The starting design was a 116-residue nanobody that sat against an HNH endonuclease from Caudoviricetes, using its framework as well as all three CDRs. The structures and binding effects described here were computed, and would need confirming by experiment.

Target sequence: MQEEWREIAEFPGYSVSNAGGVRNDDTGRIMARQVNGRGIVYVGVCKRGPDSLVVQHKRSVSVLVAQTFVPQPSEEFDTPIHLDGDRFNNDVTNILWRPRWFAIKYGQQFQQDGPSFNRPVQIIETEEVYESSWDAATKLGLLDREIAMSVMSRCYVWPIFQHFRLLDRK

Starting nanobody: EVQLVESGGGLVQAGGSLRLSCAASGSISRVIVMGWYRQAPGKQRVVVASIFSSGNTLYSNSVKGRFTISRDNAKNTVYLQMNSLKPEDTAVYYCWLQLIGEPNYWGQGTQVTVSS

Predicted structure:
Amino acid sequence: MQEEWREIAEFPGYSVSNAGGVRNDDTGRIMARQVNGRGIVYVGVCKRGPDSLVVQHKRSVSVLVAQTFVPQPSEEFDTPIHLDGDRFNNDVTNILWRPRWFAIKYGQQFQQDGPSFNRPVQIIETEEVYESSWDAATKLGLLDREIAMSVMSRCYVWPIFQHFRLLDRK
Amino acid sequence: EVQLVESGGGLVQAGGSLRLSCAASGSISRVIVMGWYRQAPGKQRVVVASIFSSGNTLYSNSVKGRFTISRDNAKNTVYLQMNSLKPEDTAVYYCWLQLIGEPNYWGQGTQVTVSS
């Protein structure tokens, strides 16, 4: 996929790429990525205030990518997640919108000791197969625990509203 | 490799209705969500409505009760029925879709103008 640059609507004169680059369009400079105490990757960007003075702002790279390239299903899906859990991977294919409560749980699952099922799982409705519950969770932006509940109790998995089953390797 | 073709925009008086269509073609076997954004002059794009492959729908608060999103799975087409239109609904409406493991796809946009 070719890198695509689009102007950041909030910050005229700056662009963001689908690979997570941020550029000052006047100078061609790629803005330096910084990390705050919470592990958020951000950049400094400037715009004119109401009195024509230039004001510096800090903006999360994942938010800039998400706002520019990622469709939001509704206003409640207001928090970007990194599908692979790597906050430095701001490629558009690694970013989805989720509600904040979900995004917190999504990030927390990267501390678990492995998948709920270390065997292939299948979405019943589409027949798509994943190598494990974790493989499905990180590819689709789902909670591994909810996939496990779907296998055991046949409930839908939010937000895709589909069911999973285990496949037997035999 | 996915193409989105929007139609149904136009000029309508306040209180009127329009139906937008968006047909998706190409390799779309893994579509998760389809939907509509709109962009009013001088404003950023904002979500209007979305529909999951399951049929579940979400709406922005500004359009709830007036707009209905629906999907024809056989034609890979999403529709936006817009009723009780207001001048503030004037915007370019963009169809979009989200696929598993691929970049998101956007349509070219169709203009909707609601006169008072």

Numbering runs sequentially along each chain, not by an antibody scheme. The target's loop from Pro71 to Glu75 lay across the binder's Tyr37, Val47, Ser50, Leu58, Trp96 and Trp106. CDR2 also met a second target loop, Pro159 to Gln162. Elsewhere, Arg30 in CDR1 formed a salt bridge with target Glu128, and Ile100 in CDR3 leaned on Leu140 in a target helix. Each mutant was made from, and compared with, the best design so far, the baseline.

Predicted affinity after F52L was sharply reduced. The binder's Phe52 had rested against target Pro159 and Phe161, both good partners for an aromatic ring. Leucine may have fitted them poorly, but the mutant could not be placed reliably enough to tell.

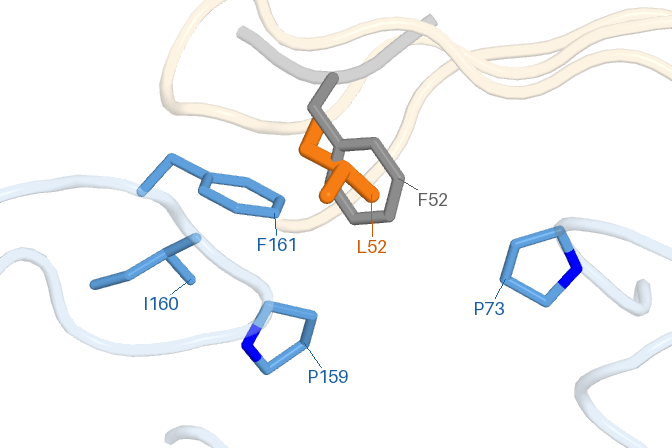
F52L, with the old side chain in gray, the new one in orange, and target Pro73, Pro159, Ile160 and Phe161 in blue. Each close-up shows one of several predicted models, with close polar atoms joined by dashes; the text counts only contacts that most of the models share.

For I32L, the computed call was that binding went up, and this became the baseline. Isoleucine had grazed target Leu140 and Ile160, and leucine grazed only Ile160, which explains little. The benefit may have been indirect: binder Ser54 gained a hydrogen bond to the backbone of target Ile160, although binder Val47 lost touch with target Gln72.

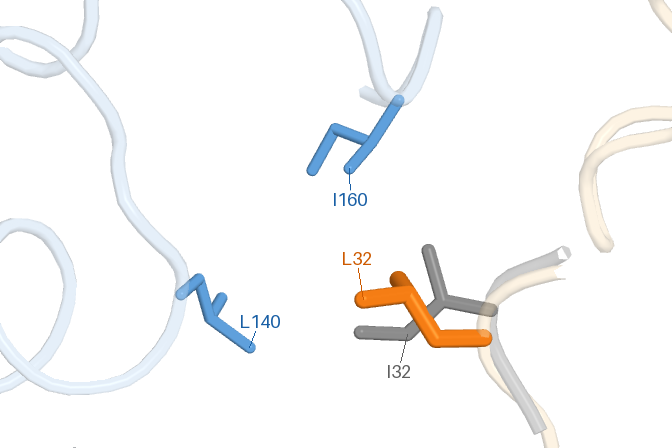
I32L beside target Leu140 and Ile160.

Put simply, R30N was predicted to make the binder stick less tightly. Arginine had paired with target Glu128 and hydrogen-bonded to the backbone of target Thr126. The shorter, neutral asparagine still hydrogen-bonded to Glu128, but gave up the salt bridge and the reach to Thr126, which probably accounted for the drop.

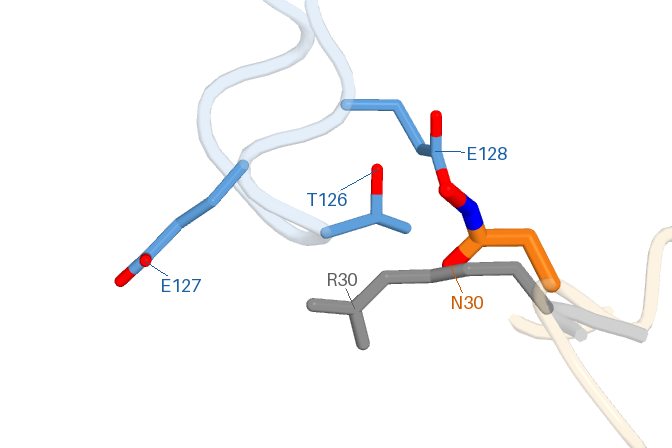
R30N near target Thr126, Glu127 and Glu128.

With S54G and I100V included, the binder was expected to outbind the baseline, and both were kept. Binder Gly54 made a backbone-to-backbone hydrogen bond with target Ile160, perhaps helped by glycine's flexibility, while Val100 met target Lys139 as well as Leu140. The binder's Arg30, Leu32 and Phe52 also picked up target Tyr130, Leu96 and Pro73, respectively. The credit could not be divided between the mutations.

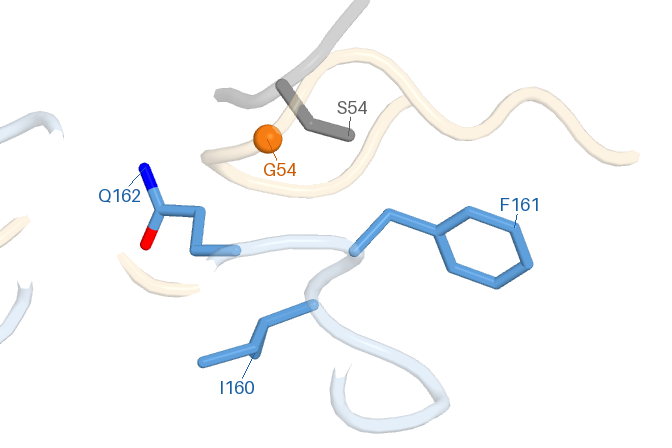
S54G beside target Ile160, Phe161 and Gln162.

By the model's reckoning, the mutant with R30N and N104A was a stronger binder, and it became the baseline. Binder Ala104 stayed against target Pro71 but lacked asparagine's hydrogen bond to the backbone of target Phe69, and neighbouring Pro103 gained target Val92. Binder Arg30 had by now lost its salt bridge and merely lay against target Glu128 and Tyr130; asparagine retained the Glu128 contact. R30N may therefore have cost less than before, or N104A may have outweighed it.

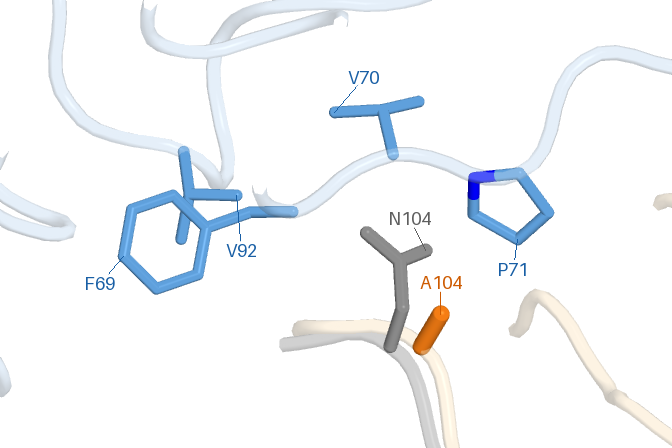
N104A among target Phe69, Val70, Pro71 and Val92.

Modelled engagement of the target waned with G54H and P103L. Histidine traded the backbone bond to target Ile160 for contacts with Glu125 and Gln162, while leucine exchanged target Thr93 for Phe69. The binder's Asn30 and Val100 also came away from target Glu128 and Leu140, suggesting a wider shift that either mutation could have caused.

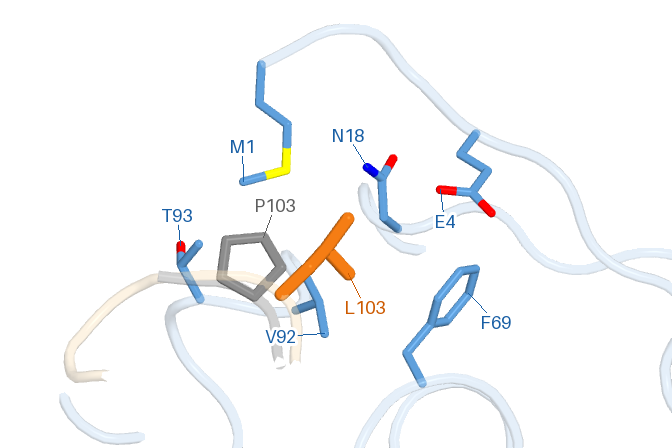
P103L near target Met1, Phe69, Val92 and Thr93.

Predicted affinity after F52L, now made on the newer baseline, was reduced. The phenylalanine bridged two target loops, touching Pro73 and Phe77 on one and Pro159 and Ile160 on the other. Leucine reached only Pro159 and Phe161, and binder Ser53 and Asn56 lost their hydrogen bonds to the target. The ring apparently helped seat CDR2 as a whole.

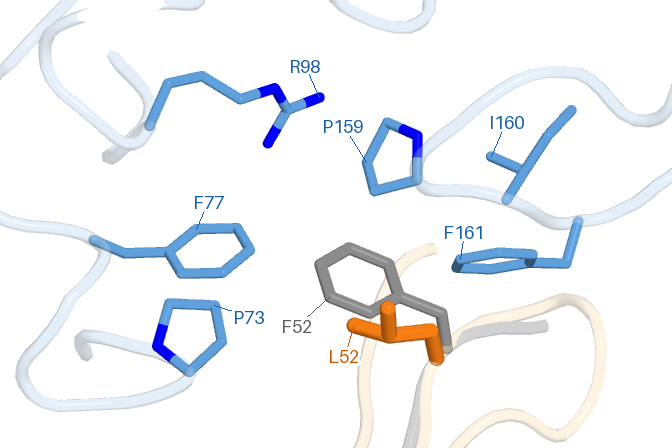
F52L among target Pro73, Phe77, Pro159, Ile160 and Phe161.

For Y59H with W96R, the computed call was that binding fell steeply. No dependable bound structure emerged. Binder Tyr59 had only brushed target Ser74 and Glu75, whereas Trp96 had covered target Pro71 and Pro73. Putting a charge against those nonpolar rings seems the likelier culprit, though W96R was not tested alone.

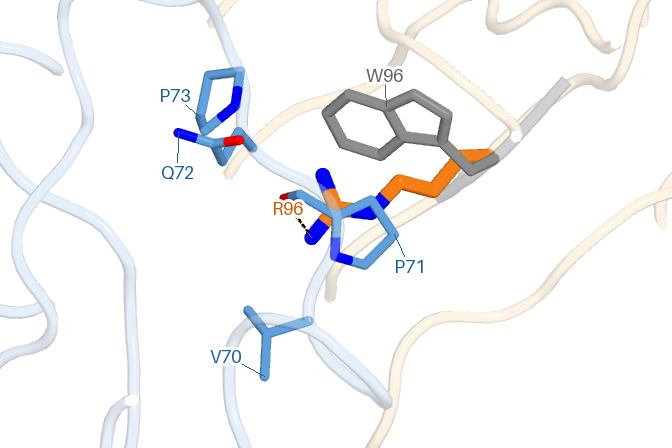
W96R beside the target loop from Val70 to Pro73.

In short, G54F and G101H together loosened the predicted grip. Phenylalanine reached target Glu125, Thr126 and Gln162, and histidine found target Lys139. However, glycine's backbone bond to target Ile160 disappeared, as did the bond from binder Ser53 to target Gln162. The added packing seemingly did not repay those losses.

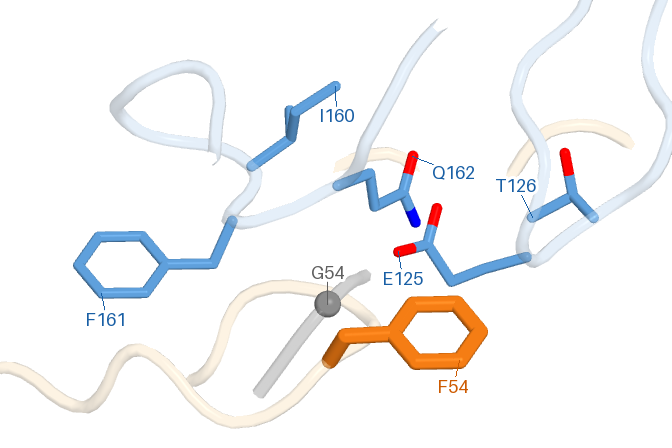
G54F near target Glu125, Thr126, Ile160 and Gln162.

With G54H alone, the binder was expected to underperform the baseline. Histidine again touched target Glu125 and hydrogen-bonded to Gln162 at the expense of the backbone bond to Ile160. This isolated a cost at binder position 54, where a bulky side chain probably kept the two backbones from pairing.

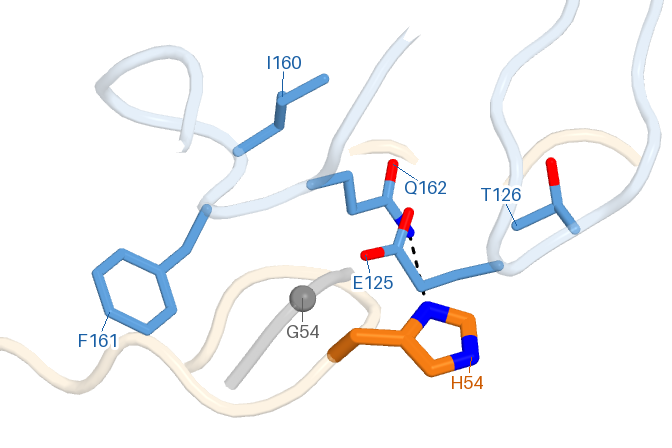
G54H near target Glu125, Ile160 and Gln162.

By the model's reckoning, the G101Q mutant bound about as well as the baseline, and it was not adopted. Glycine had skimmed target Thr93, while glutamine extended to target Lys139. A contact between two such flexible side chains may have been worth little.

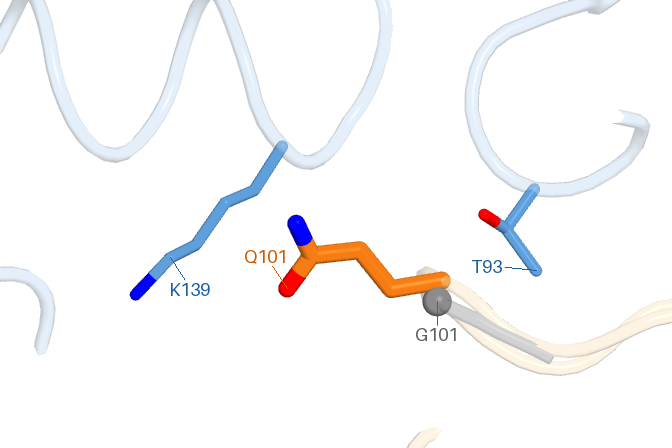
G101Q with target Thr93 and Lys139.

Modelled engagement waned greatly with S50T and V100A. Threonine preserved serine's packing and backbone hydrogen bond at target Pro73, but alanine scarcely reached target Lys139 and Leu140. Binder Leu32 moved from target Leu96 to Leu140, binder Asn56 lost its bond to target Pro159, and binder Trp96 slipped off Pro73. Lost packing on the helix, crowding by threonine's extra methyl, or both could have unsettled the interface.

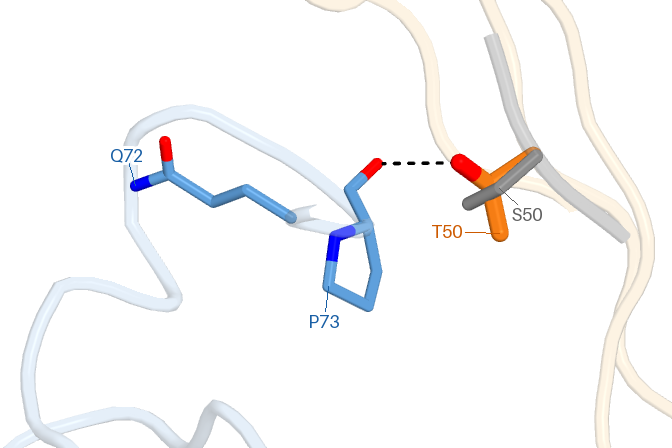
S50T beside target Gln72 and Pro73.

Predicted affinity after W96Y was essentially unchanged, so tryptophan stayed. Tyrosine held target Pro71 but not Pro73, and binder Tyr37 and Val47 lost packing against target Gln72 and Glu75, respectively. A smaller aromatic ring over Pro71 appeared to be enough.

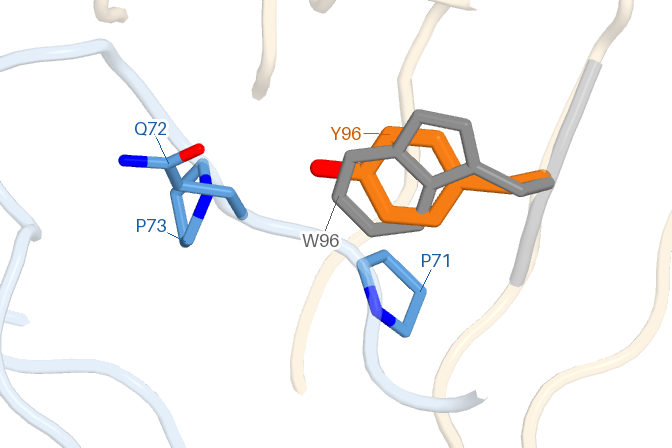
W96Y beside target Pro71, Gln72 and Pro73.

For S50L with Q98I, the computed call was that binding dropped a long way, and the mutant's placement was uncertain. Binder Ser50 had hydrogen-bonded to the backbone of target Pro73, and binder Gln98 had rested on target Leu96. Leucine's side chain cannot make that bond and needs more room, a plausible cause, although the branched isoleucine may have contributed.

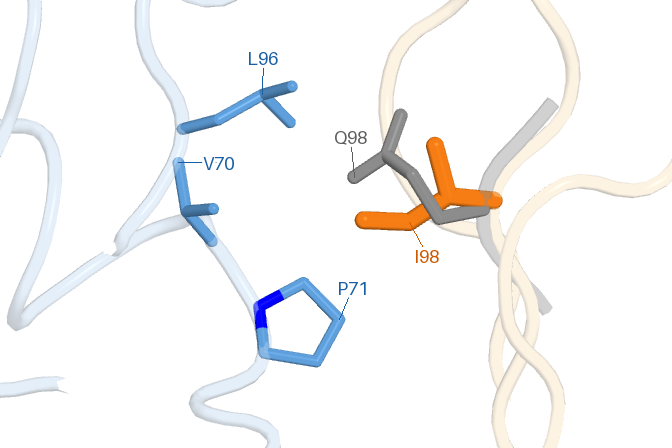
Q98I, with the mutant laid onto the baseline's pose, near target Val70, Pro71 and Leu96.

Put simply, S50N with L58I was predicted to make the binder stick far less tightly. There was no trustworthy complex to inspect. In the baseline, binder Ser50 and Leu58 both met target Pro73, with the leucine also covering Ser74 and Phe77. A longer polar side chain or altered branching may have spoiled that close fit.

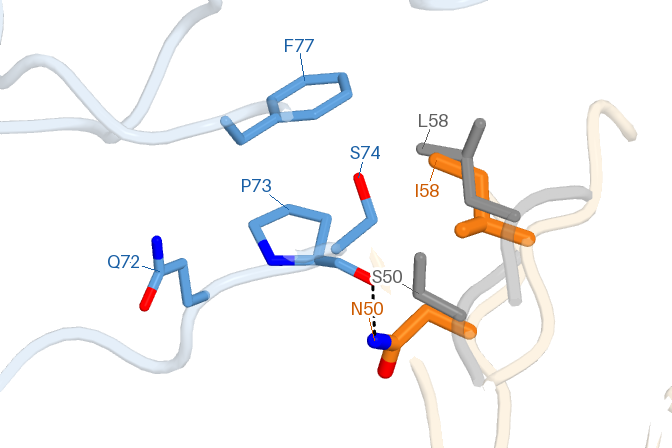
L58I and S50N beside target Gln72, Pro73, Ser74 and Phe77.

With N56L included, the binder was expected to track the baseline closely, and the mutation was left out. Asparagine's hydrogen bond to the backbone of target Pro159 gave way to leucine packing across target Trp158, Pro159 and Phe161. On this hydrophobic patch, the exchange seemed roughly even.

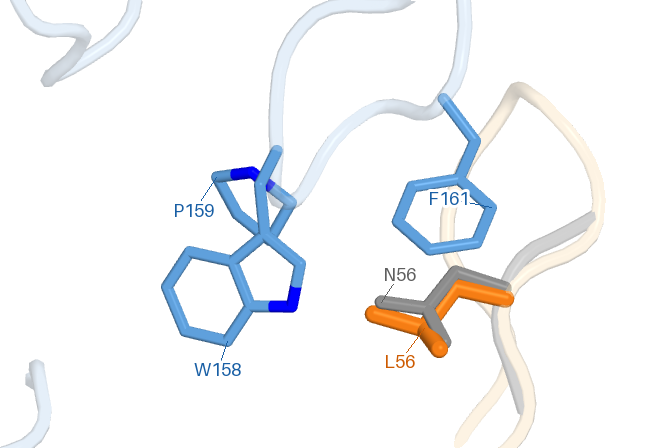
N56L against target Trp158, Pro159 and Phe161.

By the model's reckoning, the mutant with S53K and L58Y was about as good as the baseline, which therefore stood. Lysine replaced serine's hydrogen bond to target Gln162 with a salt bridge to target Glu128, which binder Asn30 no longer touched. Tyrosine kept target Phe77 and hydrogen-bonded to Trp158, but left Pro73 and Ser74. Gains and losses may have cancelled.

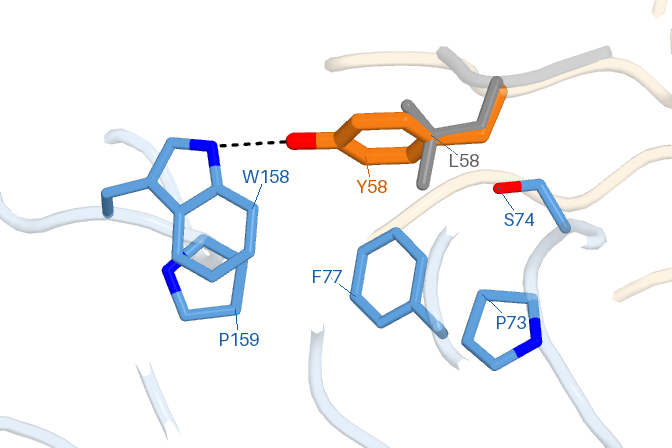
L58Y among target Pro73, Ser74, Phe77 and Trp158.

The best design overall carried R30N, I32L, S54G, I100V and N104A. It was predicted to bind far better than the starting nanobody, with a confidently modelled interface.

Final nanobody: EVQLVESGGGLVQAGGSLRLSCAASGSISNVLVMGWYRQAPGKQRVVVASIFSGGNTLYSNSVKGRFTISRDNAKNTVYLQMNSLKPEDTAVYYCWLQLVGEPAYWGQGTQVTVSS

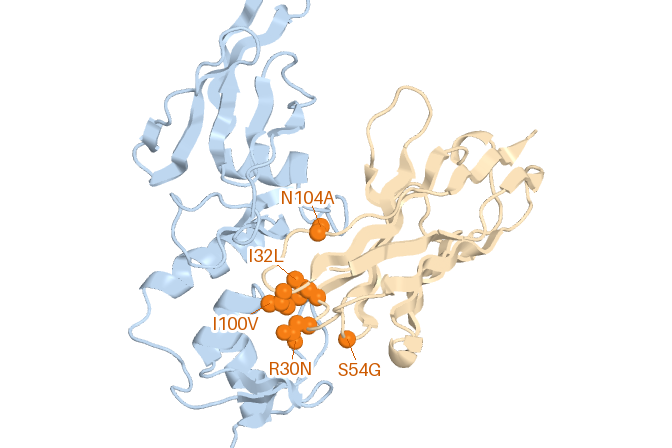
The final complex, with the target in pale blue, the binder in pale orange, and side chains that differ from the start as orange spheres.

The predictions favored a binder that cradled the target's Pro71 to Glu75 loop with aromatic and aliphatic side chains: Tyr37, Val47, Leu58, Trp106 and either tryptophan or tyrosine at 96. Among them sat the binder's small Ser50, bonded to the target backbone. Every mutant that enlarged it fared far worse, as did the one with arginine at 96, though each carried a second mutation.

Against the target's Pro159 to Gln162 loop, they favored phenylalanine at binder position 52 to bridge the two loops and glycine at 54 for backbone pairing; leucine at 52 and bulky rings at 54 were the things to avoid. Leucine was preferred at binder position 32, while Asn30, Val100 and Ala104 were supported only in combination, with valine still large enough to reach the target helix. The substitutions tolerated at binder positions 53, 56, 58 and 101 made new contacts but brought no predicted gain.